A flat, greasy patch edged with charge is an awkward thing to bind: tryptophans reward close, nonpolar contact, while the acids, the lysine and the exposed backbone around them ask for polar partners. That was the problem posed by the SH3 domain-containing protein from Brevibacillus. SH3 domains are small β-rich folds, many of which recognize proline-rich peptides. Here the binder was a nanobody, and everything said about its structures and its binding was calculated, never measured.

Target sequence: MSNPIQGTVIKRHVTSYPTPIVCNAGDILQIIKEDEQWTGWVWCRNESGLEGWVPKRYLQVNGNLGTVQHEYNSYELTVHIGEDVTITCEESGWFLCINADNQVGWVPCECIQINT
Starting nanobody: QVQLQESGGGLVQAGGSLRLSCAASGRTFSILAMGWFRQAPGTEREFVAAIYLSSGLTYYADSVKGRFTISIDKAKNTVYLQMNSLKPEDTAVYYCAAITKPSPGGRYDYWGQGTQVTVSS

In silico complex, binder last:
């Protein structure tokens, strides 16, 4: 159980809006690509037909299907230099952040300077 | 890695049509999705259309549904945007983009240089 960490945006990040994949525990995803070039992520398709990257450790893999182990929202948060964020978790080079407007989304770790 | 080259832009009268092309080269087997975005001066870049290579499913912004069609020729590694019934508000620089690298939201990580489309009334 980690306390939330505060950070400041040092590099702009803009989300590519149309494809956030959202998964709940127990959902079954089709795994489309899991070759050895990926960095702990798999490209999946949900029941709605949306495709997107999902962290592999969020899935229990059986063949070309993955059972989601806990809630995952792939939404990326648009951030601008100088904004303050609260970091709630880190996954494979991305922070899950909360901005001042209480919007939640993923931001690349390189965009955030952790406050001391 | 991946290079994207757009073509087909130009000046067209309202109600007319254009077909944009985006040729991909380099490590094209790594491409999972391709899309088109556009940006008019003084505005943010906006999504237009995307195609997922594995499923062939397509997605469109509401403002272009029924008028634009995205398609792919996998043998040529080329994506097309057929734009019909063009309106002055479709005037913008159109960018081709591709998803290859992991990101939670499916970030487009390769971008073309853009091609200008101007629709006159």
């Amino acid at each position: 159980m980690s306390n939330p960490i505060q950070g400041t945006v040092i590099k702009r990040h803009v989300t590519s809006y149309p494809t956030p994949i959202v998964c709940n525990a127990g959902d079954i995803l089709q795994i489309i690509k899991e070759d050895e070039q990926w960095t702990g992520w798999v490209w999946c398709r949900n029941e709605s037909g949306l495709e997107g990257w999902v962290p592999k450790r969020y899935l229990q893999v059986n063949g070309n299907l993955g059972t989601v182990q806990h809630e995952y929202n792939s939404y990326e948060l648009t951030v601008h230099i100088g904004e303050d964020v609260t970091i709630t978790c880190e996954e494979s080079g991305w922070f899950l952040c909360i901005n001042a407007d209480n919007q939640v989304g993923w931001v690349p770790c390189e965009c955030i300077q952790i406050n001391t | 890695q991946v290079q994207l080259q757009e073509s087909g832009g130009g000046l067209v009268q309202a109600g007319g049509s254009l077909r944009l092309s985006c040729a991909a080269s380099g490590r094209t087997f790594s491409i999972l999705a391709m899309g088109w975005f556009r940006q008019a001066p003084g505005t943010e870049r906006e999504f237009v259309a995307a195609i997922y290579l594995s499923s062939g499913l397509t997605y469109y912004a509401d403002s272009v549904k029924g008028r634009f069609t995205i398609s792919i020729d996998k043998a040529k590694n080329t994506v097309y945007l057929q734009m019909n019934s063009l309106k002055p508000e479709d005037t913008a620089v159109y960018y081709c983009a591709a998803i290859t690298k992991p990101s939670p939201g499916g970030r487009y990580d390769y971008w073309g240089q853009g091609t200008q489309v101007t629709v006159s009334s």

Numbering ran sequentially along each chain, not by an antibody scheme. In the starting model, CDR3 supplied most of the contacts. I99, P102 and P104 lay against target tryptophans, and S103 and G105 reached E76. From CDR2, Y52 met the target's W43 and E51, S54 and S55 hydrogen-bonded to E51, and Y59 covered L50. L32 in CDR1 touched W43 and W53. This design was the first template.

The first variant carried P102→V, in the middle of CDR3. It scored below the template, which stayed in place. P102 had rested against the target's W41 and W53, whereas V102 had no reliably predicted placement. Both side chains are nonpolar, so greasiness alone does not explain the drop; proline's compact, rigid ring may simply have suited the two indoles better.

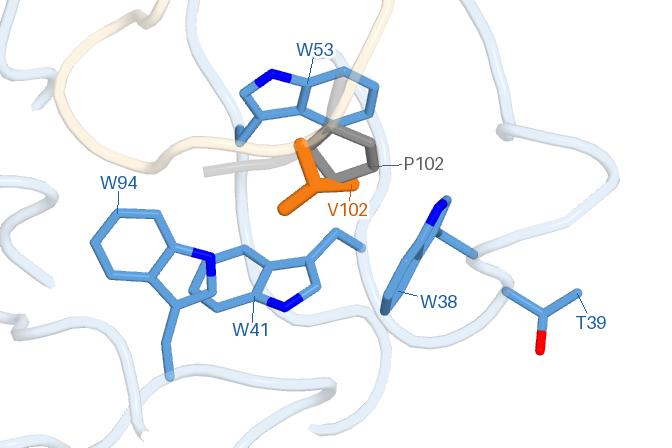
P102→V, with the old side chain in gray, the new one in orange and target residues including W41, W53 and W94 in blue. Throughout, dashed lines are the polar contacts of just the one model drawn; the text follows the consensus of the predictions, so the two can differ.

Next came Y59→E, at the far end of CDR2. This variant was predicted to improve binding and became the template. Y59 had covered the target's L50; E59 instead hydrogen-bonded to T19, through both its side chain and its backbone. Nearby, S54 gained contact with I32 and a hydrogen bond from its own backbone to E51. A likely reason is that a charged acceptor suited this polar stretch of loop better than an aromatic ring did.

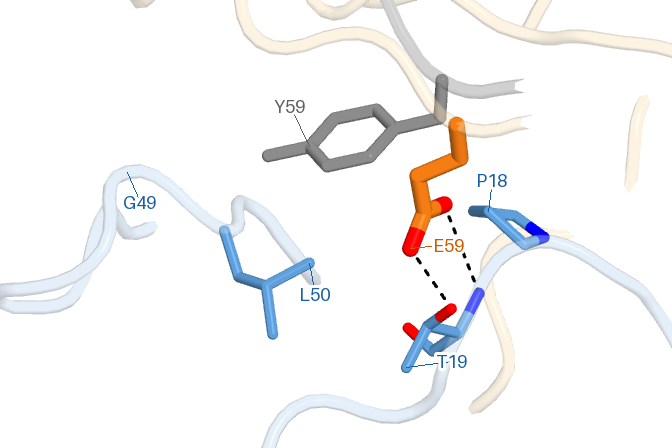
Y59→E beside the target's P18, T19, G49 and L50.

Two substitutions then arrived together: S55→K in CDR2 and P104→L in CDR3. The pair was expected to be a much weaker binder, and the template was kept. S55 had hydrogen-bonded to E51 and to the backbone of G49, while P104 had sat among W41, S74, W94 and W106, its backbone hydrogen-bonded to S74. Neither replacement could be placed with confidence. With both changed at once, the loss could not be assigned to either.

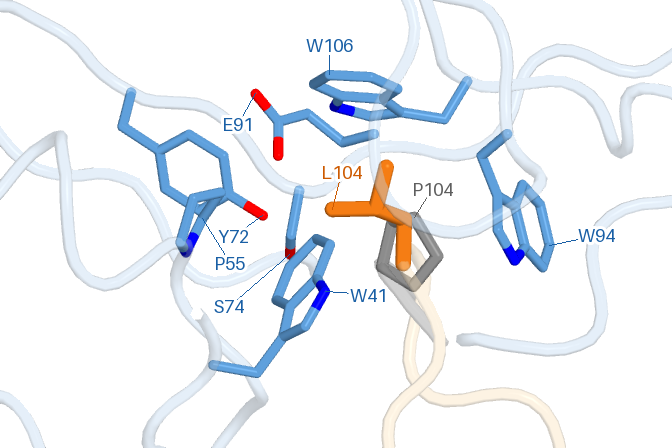
P104→L in its pocket, with the target's W41, S74, W94 and W106 among the residues drawn.

T100→W put a large aromatic into CDR3. By the model, this variant was far less likely to bind, so the template stood. T100's side of the loop had only grazed the target's W53, and W100 had no dependable position at all. The contacts say little about why, though the sheer bulk of the new side chain may have been hard to accommodate.

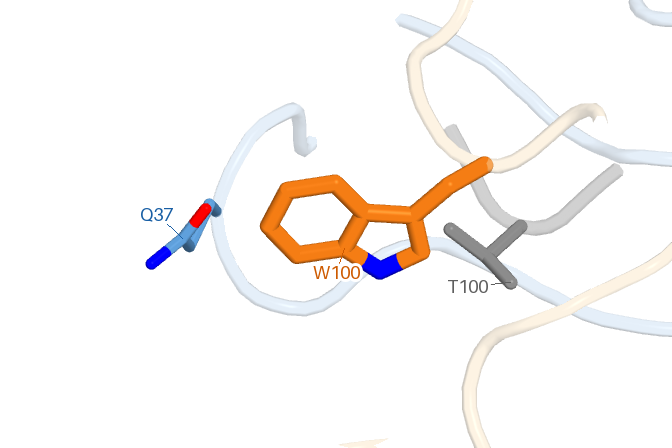
T100→W, with the target's Q37 nearby.

The following variant combined G105→N and R107→S, both in CDR3. It scored below the template and was set aside. G105 had paired backbone to backbone with S74, and that link disappeared, although its backbone hydrogen bond to E76 survived. N105 added contacts with Y17 and E76, including a side-chain hydrogen bond to Y17's backbone. R107 had hydrogen-bonded to H13; S107 did so to E76. The lost S74 pairing may have mattered, but the double change leaves that open.

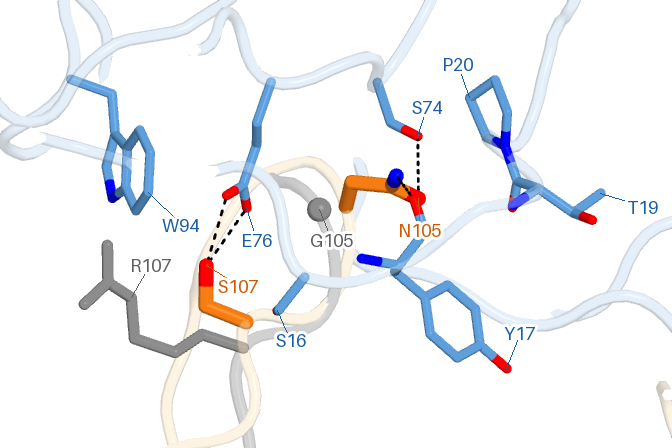
G105→N and R107→S near the target's Y17, S74, E76 and W94.

Another CDR3 pair followed: S103→L with P104→L. It was predicted to impair binding severely, and the template did not change. S103 had touched W94, and P104 had occupied the same tryptophan-lined site as before. Neither leucine had a trustworthy placement. P104→L had now appeared in two poor variants, each time with a partner, so suspicion fell on it without proof.

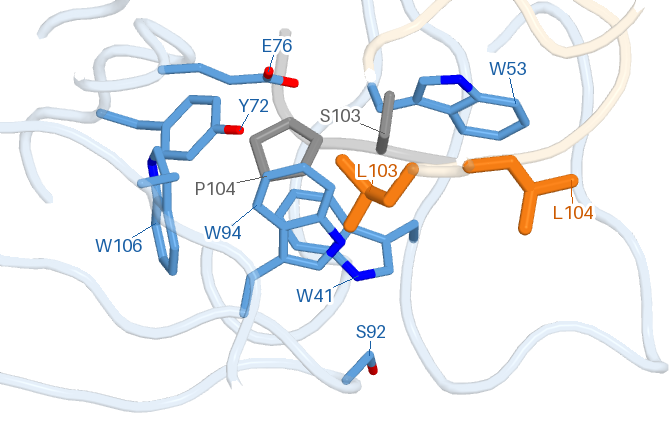
S103→L and P104→L laid onto the earlier design's pose, with the target's W41, W94 and W106 among the residues drawn.

S55→M tested that CDR2 position alone. The variant was expected to be a weaker binder, and S55 was retained. M55 still touched R45, but the hydrogen bonds to E51 and to G49's backbone were gone. S54 made a new side-chain hydrogen bond to E51, while giving up its backbone one. The simplest inference is that methionine's nonpolar chain could not replace serine's hydroxyl beside polar partners.

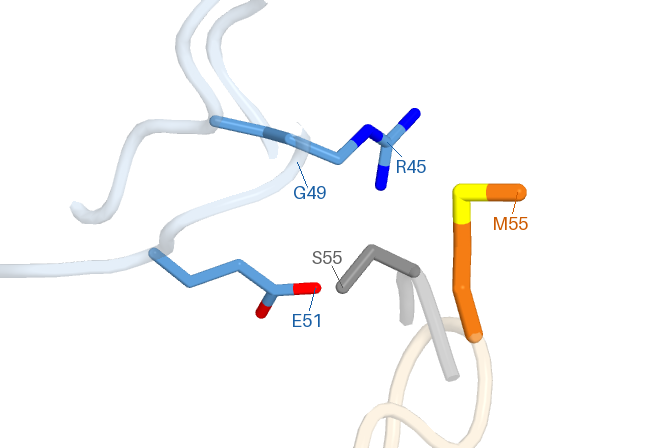
S55→M beside the target's R45, G49 and E51.

With G106→I, a CDR3 glycine gained a branched, nonpolar side chain. The variant scored above the template and replaced it. G106 had made only glancing contacts; I106 lay against the target's S16, Y17 and P18, and its backbone hydrogen-bonded to E76. A50 and E59 also closed in on P18, and S103 hydrogen-bonded to W94, though S54 lost its links to I32 and E51. The added nonpolar surface probably helped against Y17 and P18.

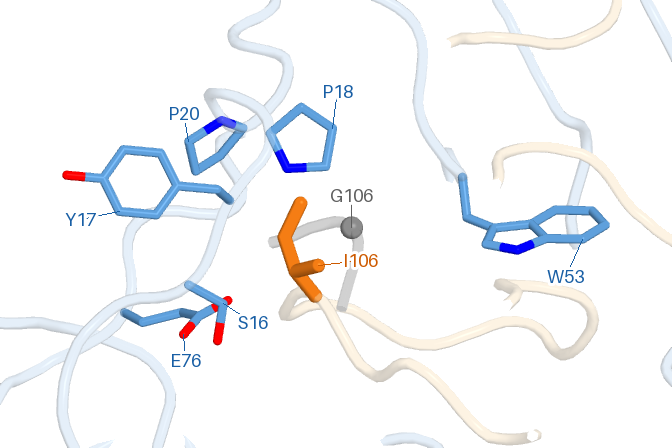
G106→I facing the target's S16, Y17, P18 and E76.

The same position was then changed again, I106→E. This variant was less likely to bind, by the model, and I106 stayed in the template. The firm contacts with S16, Y17 and P18 faded to slight brushes with several residues, and the backbone hydrogen bond to E76 vanished. Glutamate gave up greasy surface and brought negative charge near the target's E51 and E76, a plausible cause of the loss.

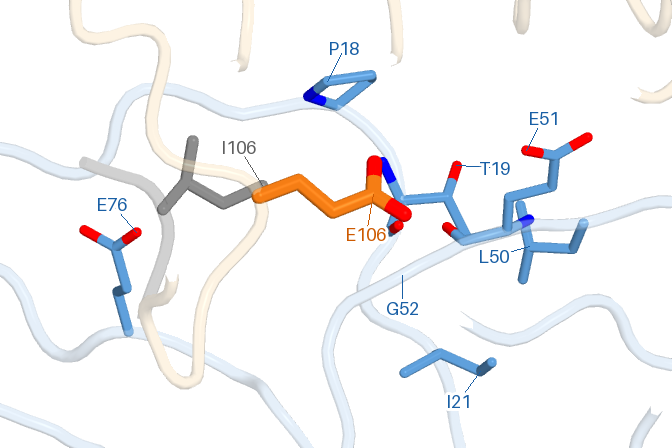
I106→E among target residues including P18, T19, E51 and E76.

Y108→N fell near the end of CDR3. The variant scored far below the template and was not carried forward. Y108 had touched Y17 and hydrogen-bonded to its backbone. N108 still contacted Y17 and formed a hydrogen bond with its side chain instead. Losses spread further: A50 left P18, E59 lost its bond to T19's backbone, and P102 left W38. Asparagine's smaller, non-aromatic side chain may have supported this region less well.

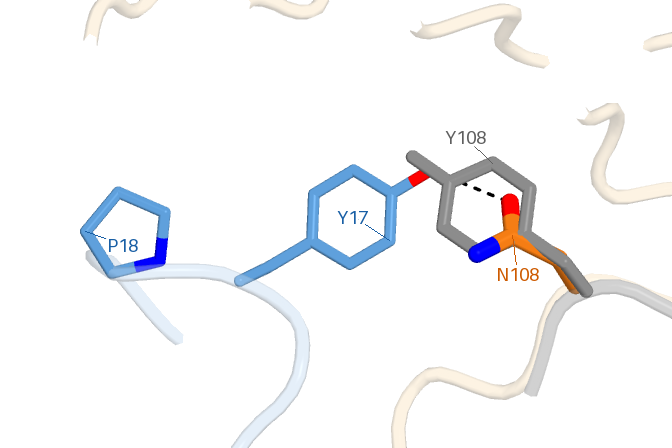
Y108→N beside the target's Y17 and P18.

In CDR1, L32→N exchanged a greasy side chain for a polar one. It was predicted to improve binding, and the template now carried N32. L32 had touched K33, W43 and W53. N32 kept the first two, let go of W53 and added a hydrogen bond to K33. I31's backbone also bonded to K33, and S54 regained its contacts with I32 and E51, while P104 drew away from W41. An amide's ability to satisfy lysine is a reasonable explanation.

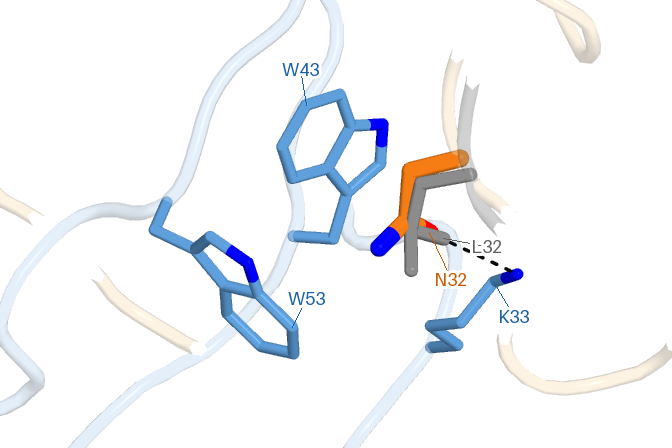
L32→N beside the target's K33, W43 and W53.

G105→Q returned to the CDR3 glycine, this time on its own. The result was expected to be a far weaker binder, and G105 was kept. Q105 actually made more contact than glycine had, touching E76, W94 and W106. Around it, however, S103 lost its hydrogen bond to W94, P104 moved off W94, and T100's backbone lost its bond to the target's W53. The larger side chain may have displaced better-fitting neighbors.

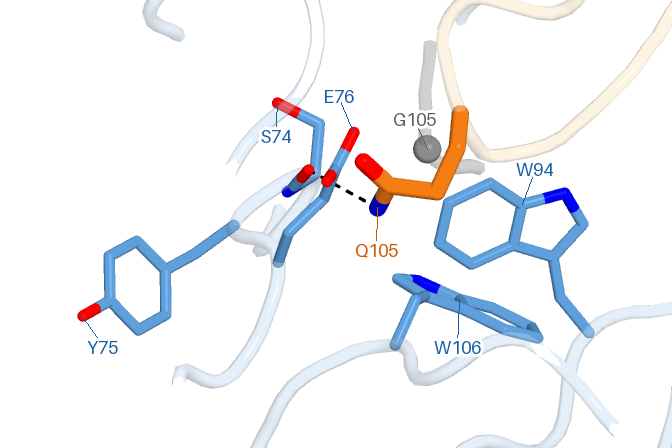
G105→Q near the target's S74, E76, W94 and W106.

F29→D, in CDR1, swapped an aromatic for an acid. The variant scored about level with the template, which was left unchanged. Residue 29 hydrogen-bonded to K33 through its backbone both before and after, which may be why its side chain counted for little. Some CDR2 contacts did go, among them Y52's bond to T19's backbone, without a clear effect on the prediction.

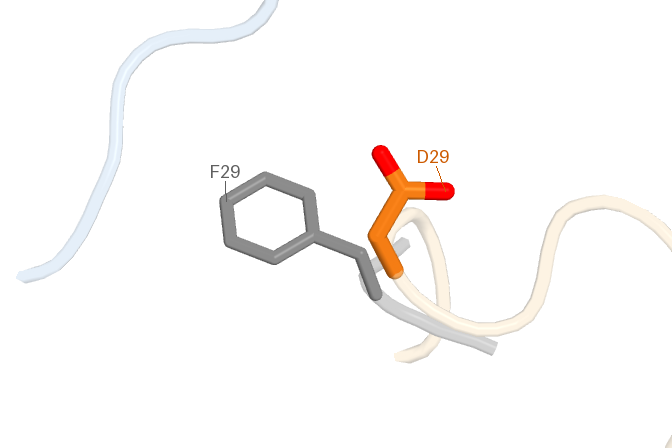
F29→D, where no target residue is close enough to be drawn.

Then L53→W in CDR2 was joined to R107→E in CDR3. The double variant was more likely to bind, by the model, and became the template. L53 had barely met E51, and the binder's new W53 held no steady contact with the target. R107 had touched W94, hydrogen-bonded to S92's backbone and formed a salt bridge with E110; E107 kept only a hydrogen bond to W94. I106 gained contact with E76. These contacts do not account for the gain, nor show which substitution earned it.

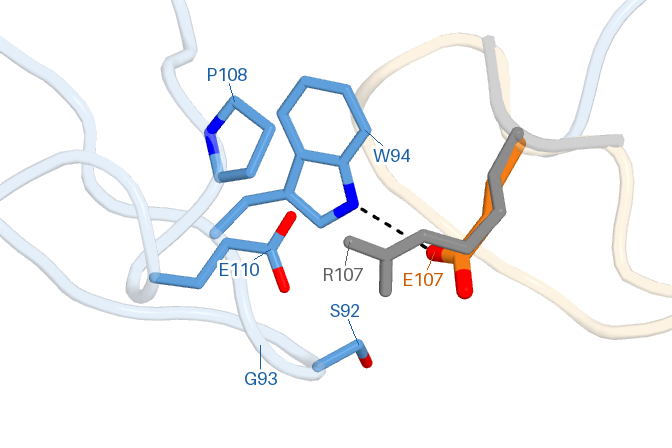
R107→E near the target's S92, W94 and E110.

Y52→I removed an aromatic from CDR2. This variant was predicted to impair binding badly, and Y52 remained. The tyrosine had touched P18, W43 and E51 and hydrogen-bonded to E51's backbone, while I52 could not be placed confidently. Isoleucine is greasy but has neither a ring nor a hydroxyl, so it could not have offered the same mixture of contacts.

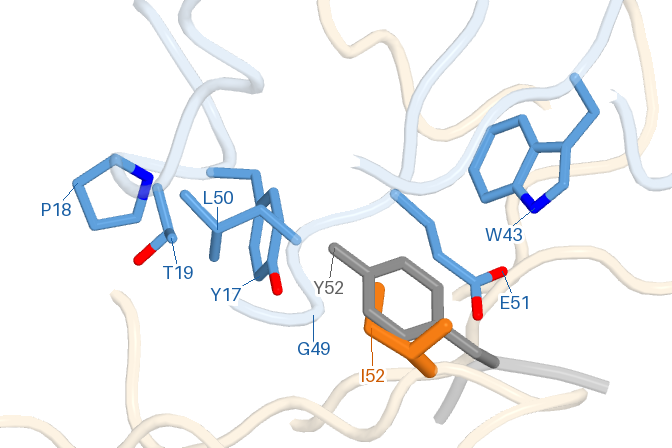
Y52→I near the target's P18, W43 and E51.

I99→K placed a positive charge in CDR3. It scored below the template, so I99 was retained. Both side chains lay against W43. Y52 regained its bond to T19's backbone, but S103 lost its bond to W94 and I106 left E76. A charged amine was probably a poorer match than isoleucine for the indole surface.

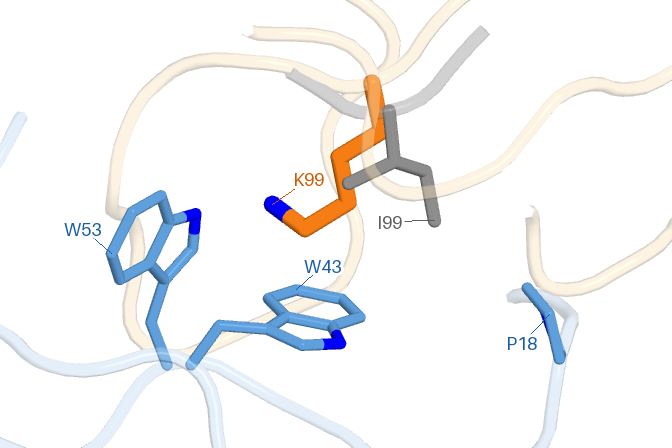
I99→K beside the target's P18, W43 and W53.

The best design overall was therefore the template with Y59→E, G106→I, L32→N, L53→W and R107→E. It scored far above the starting nanobody, and its modelled interface was confident.

Final nanobody: QVQLQESGGGLVQAGGSLRLSCAASGRTFSINAMGWFRQAPGTEREFVAAIYWSSGLTEYADSVKGRFTISIDKAKNTVYLQMNSLKPEDTAVYYCAAITKPSPGIEYDYWGQGTQVTVSS

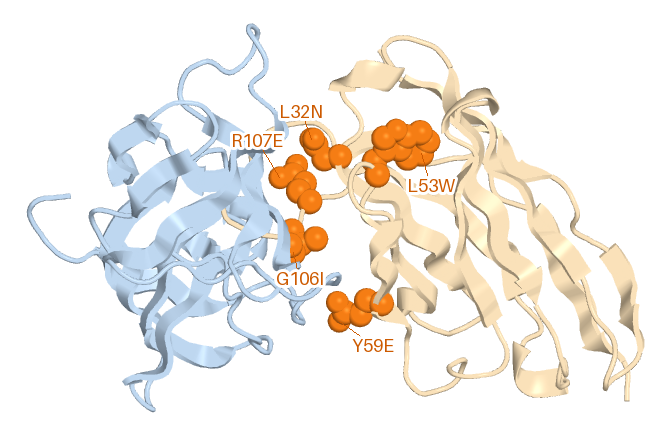
The whole final complex, with the target in pale blue, the binder in pale orange and the side chains that differ from the start as orange spheres.

What did this target want, as far as the predictions could tell? They favored nonpolar side chains where the surface was greasy: proline at 102, and isoleucine at 99 against W43 and at 106 beside the Y17 loop, where glycine and glutamate both did worse. They favored tyrosine at 52 and 108, where losing the ring was costly. Polar groups paid off at particular spots: glutamate at 59 for T19, asparagine at 32 for K33, and serine at 55 for E51 and G49.

They also advised against bulk at 100, and against a side chain at 105, where glutamine alone did badly and asparagine was tried only with a partner. P104 looked worth keeping, though leucine there was never tested alone. Position 29 tolerated change. Tryptophan at 53 and glutamate at 107 were favored only as a pair, so their separate worth remained unknown. Above all, added contact was no guarantee: Q105 touched more of the target and still fared far worse.